The target, a bacterial DUF86 domain-containing protein, has the sequence: MVDKPKLDQVLSNCREYVRSLARLRDVPRDAFLSDPDRVASAKYFFVIAIEACLDAANHIVSSECFRLPSDHADSFRVLAENGVVGEELLPALMAMARFRNRLVHVYWQVDDSLVREYLETRLGDFEAYVAQVARFSRSKPAE

The starting design, a 77-residue helical minibinder, has the sequence: SEEKLKKLILELVERARKVEKIIYRIVYALLAFQHYLYLKGEEGELYRKVRKAEKEMDNNVEAIEVYLDFIEEELSK

Backbone model:
Amino acid sequence: MVDKPKLDQVLSNCREYVRSLARLRDVPRDAFLSDPDRVASAKYFFVIAIEACLDAANHIVSSECFRLPSDHADSFRVLAENGVVGEELLPALMAMARFRNRLVHVYWQVDDSLVREYLETRLGDFEAYVAQVARFSRSKPAE
Amino acid sequence: SEEKLKKLILELVERARKVEKIIYRIVYALLAFQHYLYLKGEEGELYRKVRKAEKEMDNNVEAIEVYLDFIEEELSK
């Protein structure tokens, strides 16, 4: 049911985006916040990294015939309910979905310091998600 | 009064949240239908149209959700 090559590509893309975010995290805070190009890059990479996480989640939900989510944050809840990701990661994943929606639809509400806070504190959550989904993908037999 | 207006707006937001949830269910039904078409080998025009419709509807309901959140946050200050 799960298309392993497709899922592996989505996870590989997410890792690449997270590496780009890590490079931006390494810029000192004041230099980051005073550079609109770096802030815009961080926003862009967060959007596509979170979209990759959602794409992986939605693929798993439909391929495994799990219950249909009621929103993007609920997609991650469905994964947790079915043991694909740990419950301890779920609050961070749900916050990612809400953060991405704001970045896409109401970017003027998103404070640059909040973007920086996410750079400093949330990249490990992406790494944990990718690792747990990759483990799930490897655990699926060919038949 | 201002307080009466706030209460009315929040009531309308709560009712709008119920509609929002229904729209998300339609989005996820369209995703499931895309997967069904994929399994049947239908990757042509019908598949692409369903995918486009799903993405457009999803984008719109995301915007609704964010603006309802914004209204609630502003009125809770």

The site considered here comprises target residues Met1 and Lys6, a helical patch from Asn58 to Ser63, the loop from Leu68 to Asp71 with the adjoining His72 and Ser75, and a stretch from Arg100 to Gln109. Every structure and binding outcome described below is predicted by computation, not measured. Each round makes substitutions in the parent sequence, meaning the best binder so far. The first parent is the starting design, which cannot be placed reliably on the target.

## Round 1: position 24

Bearing arginine in place of Tyr24, in its first helix, the binder is predicted to bind the target less strongly. An aromatic ring gives way to a flexible, positively charged side chain, but neither version docks reliably, so no contact explains the loss. Tyr24 stays.

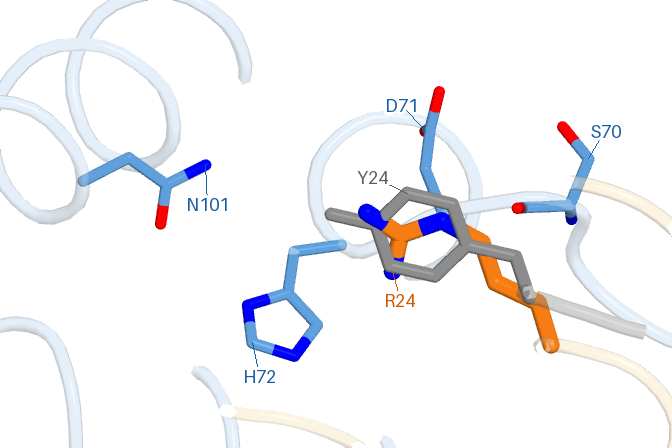
Arginine (orange) in place of binder Tyr24 (gray), with target Ser70, Asp71, His72 and Asn101 in blue. Here and below, any dashes link polar atoms that lie close in one sampled model; the discussion ignores those that don't recur across predictions.

## Round 2: position 58

For isoleucine in place of Asp58, in the second helix, predicted binding remains about that of the parent sequence. Exchanging a carboxylate for a branched hydrocarbon leaves the binder's placement uncertain, and the substitution is not kept.

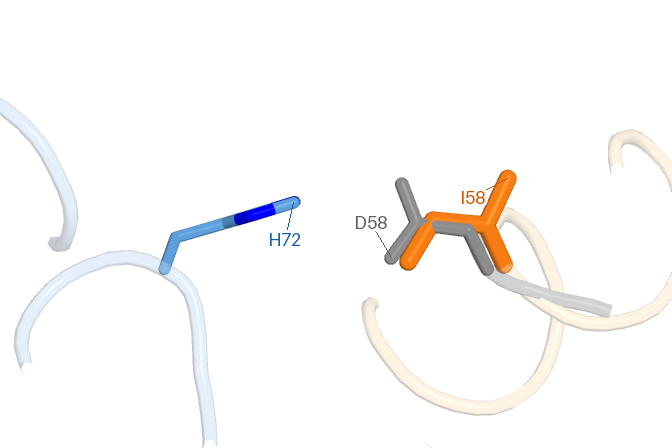
Isoleucine in place of Asp58, with target His72.

## Round 3: positions 29, 59 and 62

Should the binder carry isoleucine in place of Ala29, tyrosine in place of Asn59 and asparagine in place of Glu62, its computed affinity holds roughly steady. Adding bulk to both helices and removing a charge produces no well-defined complex. The parent sequence stands.

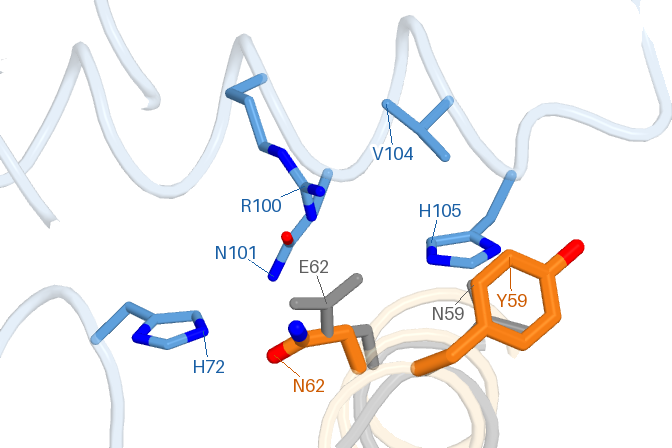
Asparagine in place of Glu62 and tyrosine in place of Asn59, with target His72, Arg100, Asn101 and His105.

## Round 4: positions 24 and 65

With isoleucine installed in place of Tyr24 and aspartate in place of Glu65, the design is expected to be an inferior binder and is discarded. The first helix loses a ring and an acid on the second is shortened. Without a dependable pose, the cause remains open.

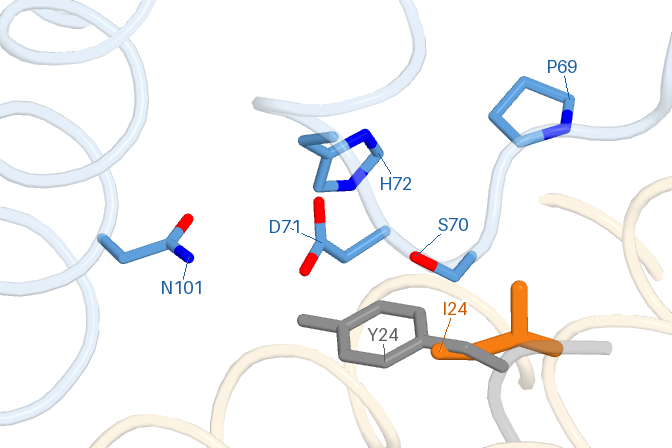
Isoleucine in place of Tyr24, with target Pro69, Ser70, Asp71 and His72.

## Round 5: positions 24, 67 and 69

Bearing glutamate in place of Tyr24, phenylalanine in place of Tyr67 and leucine in place of Asp69, the binder is modelled as binding less strongly. Its placement is still unresolved, and the set is dropped. Loss of Tyr24 is common to this decline and those of rounds 1 and 4, which suggests that the tyrosine is useful.

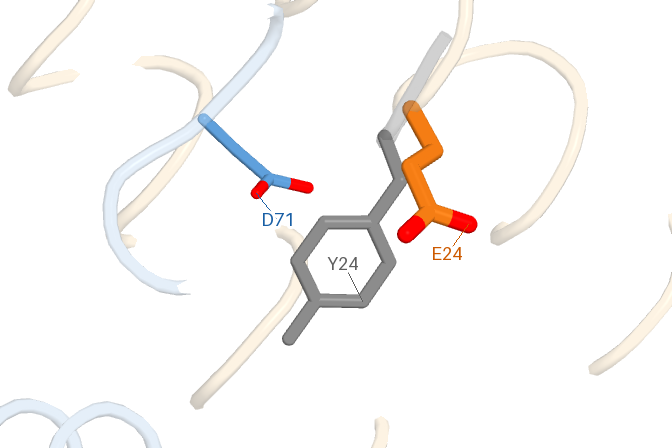
Glutamate in place of Tyr24, with target Asp71 and the old binder laid onto the new pose.

## Round 6: positions 69 and 70

For asparagine in place of Asp69 and lysine in place of Phe70, predicted binding deteriorates. The pair makes the end of the second helix more positive and less hydrophobic, but there are no trustworthy contacts to show which change matters. Neither is retained.

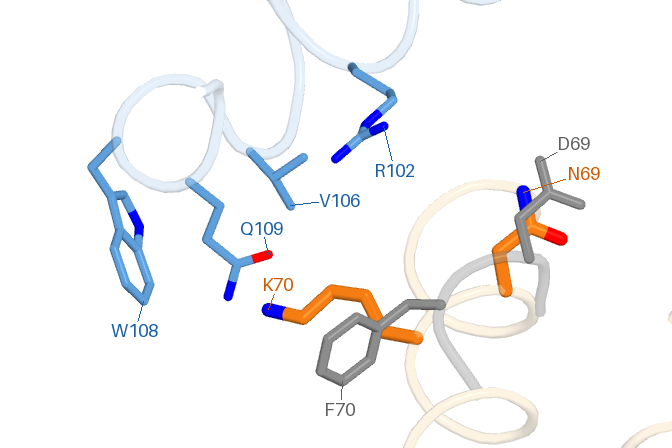
Lysine in place of Phe70 and asparagine in place of Asp69, with target Arg102, Val106, Trp108 and Gln109.

## Round 7: positions 65 and 70

Should the binder carry tryptophan in place of both Glu65 and Phe70, its predicted affinity falls. Large rings can bury much surface when a pocket receives them, but here no settled interface emerges. The parent sequence is unchanged.

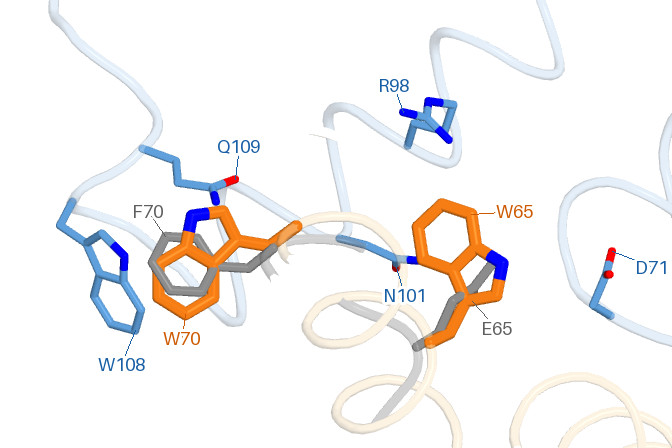
Tryptophan in place of Glu65 and Phe70, with target Asp71, Arg98, Asn101, Trp108 and Gln109.

## Round 8: positions 66, 67 and 73

With leucine in place of Val66, threonine in place of Tyr67 and aspartate in place of Glu73, the design is predicted to be a poorer binder and is set aside. All three reshape the second helix, and the docking is too uncertain to separate their effects.

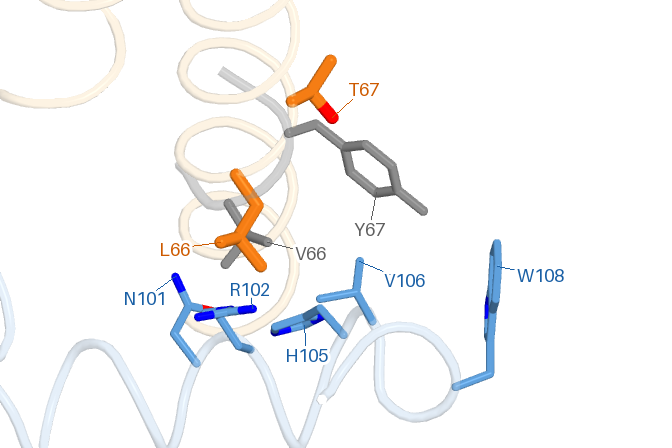
Leucine in place of Val66 and threonine in place of Tyr67, with target Asn101, Arg102, His105, Val106 and Trp108.

## Round 9: positions 28, 58 and 63

Bearing threonine in place of Tyr28, leucine in place of Asp58 and histidine in place of Ala63, the binder has essentially unchanged computed binding strength. As neither version has a defined interface, this says little about what these positions tolerate in a complex. The starting design remains the parent.

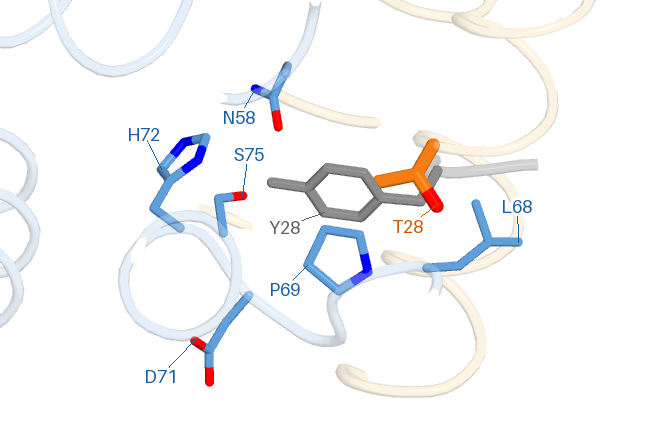
Threonine in place of Tyr28, with target Asn58, Leu68, Pro69, His72 and Ser75.

## Round 10: positions 21 and 38

For glutamine in place of Lys21 and glutamate in place of Tyr38, both in the first helix, predicted binding improves. The binder now adopts a credible pose, in which Glu38 forms a salt bridge with target Lys6 and Gln21 makes no persistent contact. The charge pair, which tyrosine cannot supply, plausibly helps locate the helix, although neither substitution is tested alone. Both pass into the parent sequence.

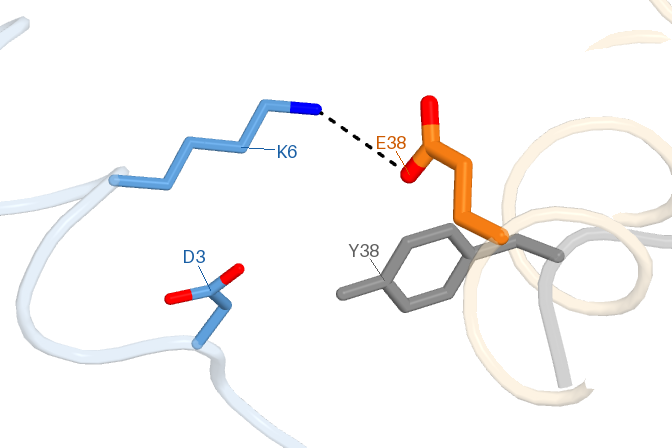
Glutamate in place of Tyr38, with target Asp3 and Lys6.

## Round 11: position 28

Should the binder carry phenylalanine in place of Tyr28, its expected affinity stays about level. The tyrosine hydrogen-bonds to target Asn58, His72 and Ser75 and rests against Asn58, Leu68 and Pro69. Phenylalanine, lacking the hydroxyl, gives up those bonds and lies along target Leu68, Pro69, Asp71 and His72.

Elsewhere, binder Glu62 gains a backbone hydrogen bond to target Asn101, while binder Tyr24 leaves target His72. The gains and losses appear to balance, and Tyr28 is retained.

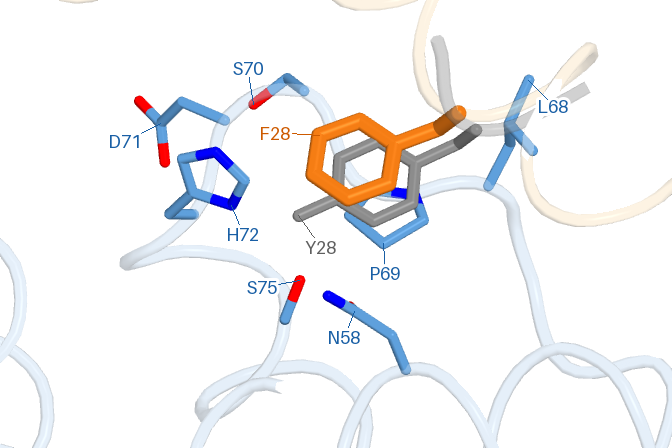
Phenylalanine in place of Tyr28, with target Asn58, Leu68, Pro69, Asp71, His72 and Ser75.

## Round 12: position 62

With serine installed in place of Glu62, the design is predicted to be a far superior binder and becomes the parent sequence. The glutamate looks well connected: it forms a salt bridge with target Arg100, hydrogen-bonds to target His72 and His105, and presses against both histidines and Asn101. Serine keeps only the hydrogen bond to His105.

However, binder Asn59 and Ala63 gain backbone hydrogen bonds to target His105, and binder Asp58 settles against target His72, which loses its contacts with binder Tyr24 and Tyr28. The smaller side chain probably lets the second helix seat more closely. A residue's own contacts can thus be a poor guide to its value.

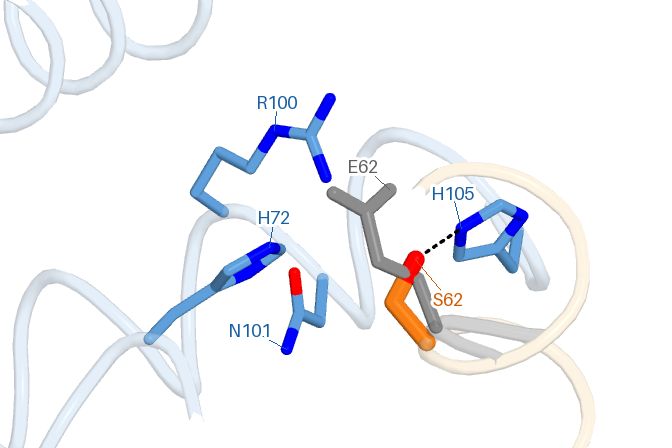
Serine in place of Glu62, with target His72, Arg100, Asn101 and His105.

## Round 13: positions 24, 28 and 70

Bearing phenylalanine in place of both Tyr24 and Tyr28, and isoleucine in place of Phe70, the binder is predicted to bind less strongly. Ring 24 adds target Pro69 and His72 to its contacts. Ring 28 loses a hydrogen bond to the backbone of target Asp71 and shifts toward target Asn58, Val61 and Ser62, while binder His35 loses its packing against target Ser62 and Ser63. Ile70 keeps target Val106 and Gln109 but not Arg102.

Disturbance along the first helix may be responsible, though no substitution is isolated. The variant is discarded.

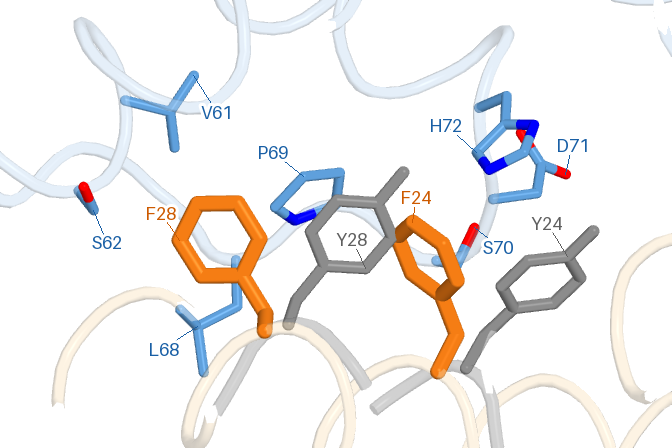
Phenylalanine in place of Tyr24 and Tyr28, with target Val61, Ser62 and Leu68 through His72.

## Round 14: positions 35 and 58

For isoleucine in place of His35 and histidine in place of Asp58, predicted binding deteriorates sharply. In the parent sequence, His35 lies against target Ser62 and Ser63, and Asp58 touches and hydrogen-bonds to target His72. The variant can no longer be placed reliably, perhaps because a polar contact on each helix is altered at once. It is not kept.

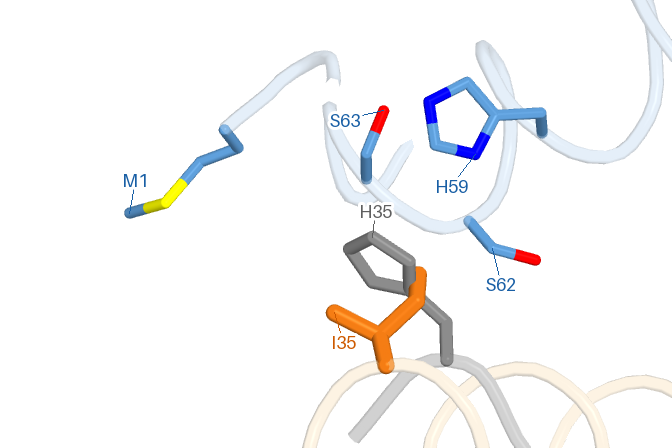
Isoleucine in place of His35, with target Met1, His59, Ser62 and Ser63.

## Round 15: positions 21, 34 and 70

Should the binder carry lysine in place of Gln21, glutamate in place of Gln34 and isoleucine in place of Phe70, its computed affinity rises. The restored Lys21 leans on target Ser70, which glutamine only grazes, and position 34 has no lasting contact in either form. Where Phe70 spans target Arg102, Val106 and Gln109, Ile70 meets only Val106.

New packing joins binder Val66 to target Arg102, binder Tyr24 to target His72 and binder Tyr28 to target Ser75, although binder Asp58 keeps only its hydrogen bond to His72. The overall fit may be closer, but no single substitution can take the credit. All three are carried forward.

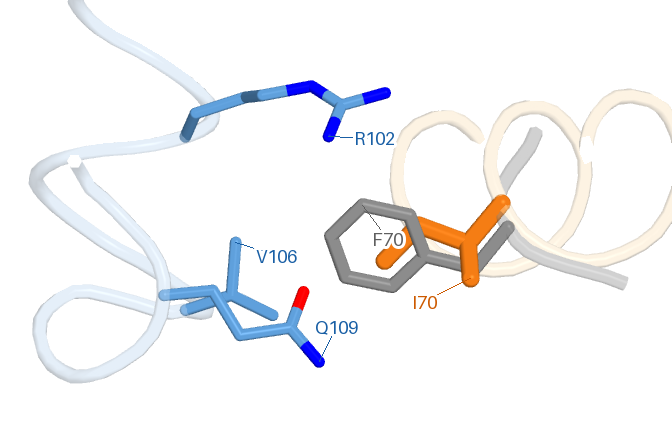
Isoleucine in place of Phe70, with target Arg102, Val106 and Gln109.

## Round 16: position 24

With phenylalanine installed in place of Tyr24, the design is expected to be a weaker binder. Either ring covers target Ser70, Asp71 and His72. Nearby, binder Tyr28 trades packing for a hydrogen bond at target Ser75, binder Asp58 regains packing with target His72, and binder Glu20 moves away from the like charge of target Asp71.

These shifts do not explain the decline. The hydroxyl is the only chemical difference and may simply suit this polar surface. Tyr24 stays.

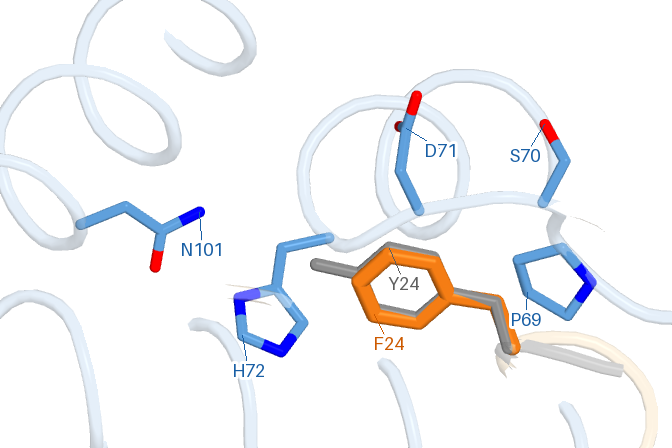
Phenylalanine in place of Tyr24, with target Pro69, Ser70, Asp71 and His72.

## Round 17: positions 58 and 63

Bearing leucine in place of Asp58 and glutamine in place of Ala63, the binder is modelled as binding far less strongly. Leucine touches target His72 but cannot reproduce the aspartate's hydrogen bond. Gln63 stays against target His105 without the backbone hydrogen bond that alanine makes.

Binder Tyr28 and Glu65 gain hydrogen bonds, yet the salt bridge from binder Glu38 to target Lys6 is lost, as is some tyrosine packing. This suggests that changes beside the target histidines unsettle the whole interface. The pair is rejected.

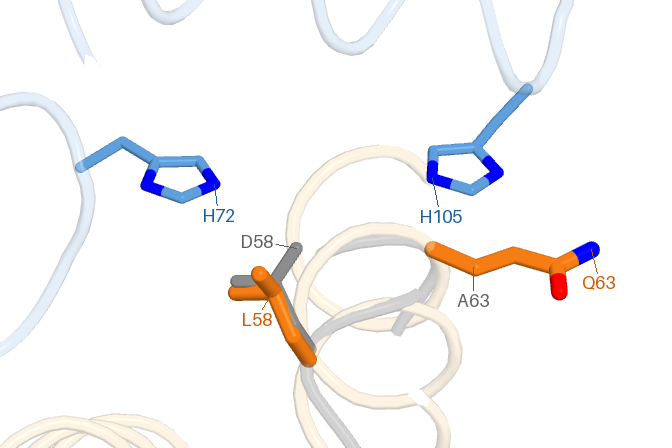
Glutamine in place of Ala63 and leucine in place of Asp58, with target His72 and His105.

## Round 18: positions 25 and 66

For lysine in place of Arg25 and alanine in place of Val66, predicted binding worsens. Either residue at position 25 merely brushes target Leu68 and Pro69. Val66, however, nestles among target Asn101, Arg102, His105 and Val106, whereas alanine reaches only Asn101. That lost packing is the likelier cause, apparently outweighing new contacts from binder Glu65 to target Asn101 and from binder Tyr67 to target Trp108. The parent sequence stands.

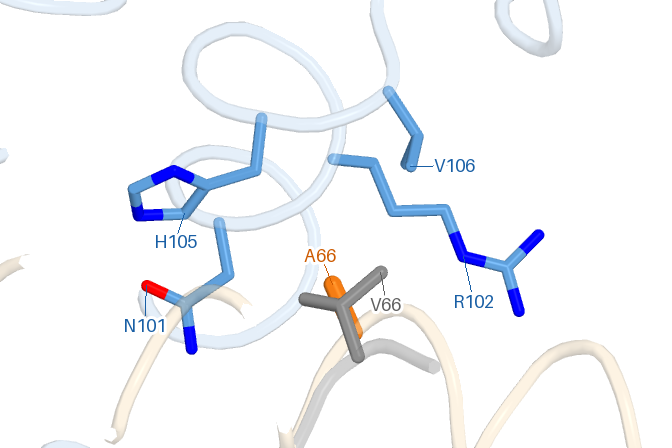
Alanine in place of Val66, with target Asn101, Arg102, His105 and Val106.

## Round 19: positions 24, 28 and 49

Should the binder carry phenylalanine in place of both Tyr24 and Tyr28, and alanine in place of Lys49, its predicted affinity falls steeply. Position 49 has no stable contact before or after. As in round 13, ring 24 extends to target Pro69, ring 28 moves from target Asp71 toward Asn58, Val61 and Ser62, and binder His35 loses its packing against target Ser62 and Ser63. The recurrence suggests that, with both hydroxyls gone, ring 28 drifts and displaces His35. The variant is dropped.

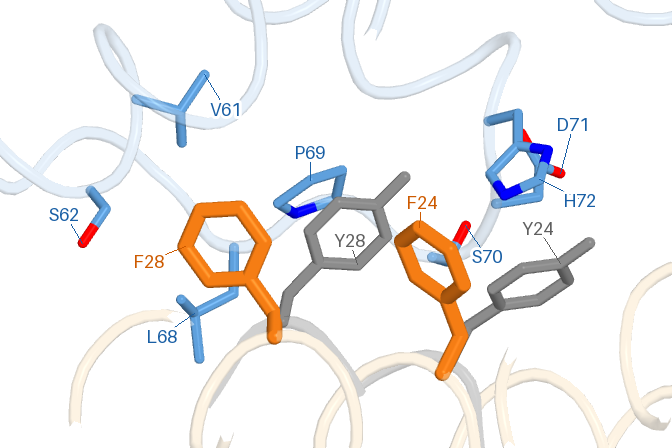
Phenylalanine in place of Tyr24 and Tyr28, with target Val61, Ser62 and Leu68 through His72.

## The resulting design

The best design is that of round 15, with the sequence: SEEKLKKLILELVERARKVEKIIYRIVYALLAFEHYLELKGEEGELYRKVRKAEKEMDNNVSAIEVYLDIIEEELSK

It is predicted to bind far better than the starting design, from which it differs by glutamate in place of both Gln34 and Tyr38, serine in place of Glu62 and isoleucine in place of Phe70.

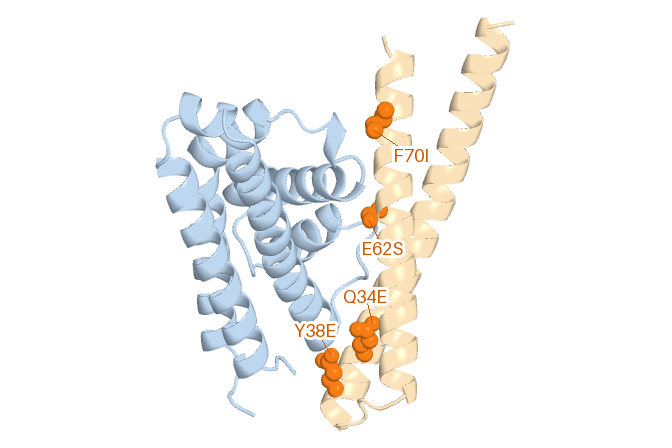
The whole final complex, with the target in pale blue, the binder in pale orange and side chains that differ from the start as orange spheres.

On the binder's first helix, the predictions favor tyrosines at 24 and 28, lying along target Leu68 through His72. Every variant lacking Tyr24 fares worse, whereas phenylalanine at 28 is tolerated in its one test alone. Further along, they favor histidine at 35 against target Ser62 and Ser63, and an acid at 38 to pair with target Lys6.

On the second helix, the clearest preference is for a small polar residue, serine, at 62, where it and the neighboring backbone engage target His105. Combined substitutions give more tentative support to aspartate at 58 for hydrogen bonding to target His72, alanine at 63 beside target His105, and branched hydrophobic residues at 66 and 70 against target Val106.

The predictions disfavor a long acid at 62, the removal of both tyrosine hydroxyls, the replacement of Asp58 together with His35 or Ala63 once the binder is docked, and probably the trimming of Val66. Overall, they favor polar aromatic rings along the target's loop and compact side chains where the binder meets target His105.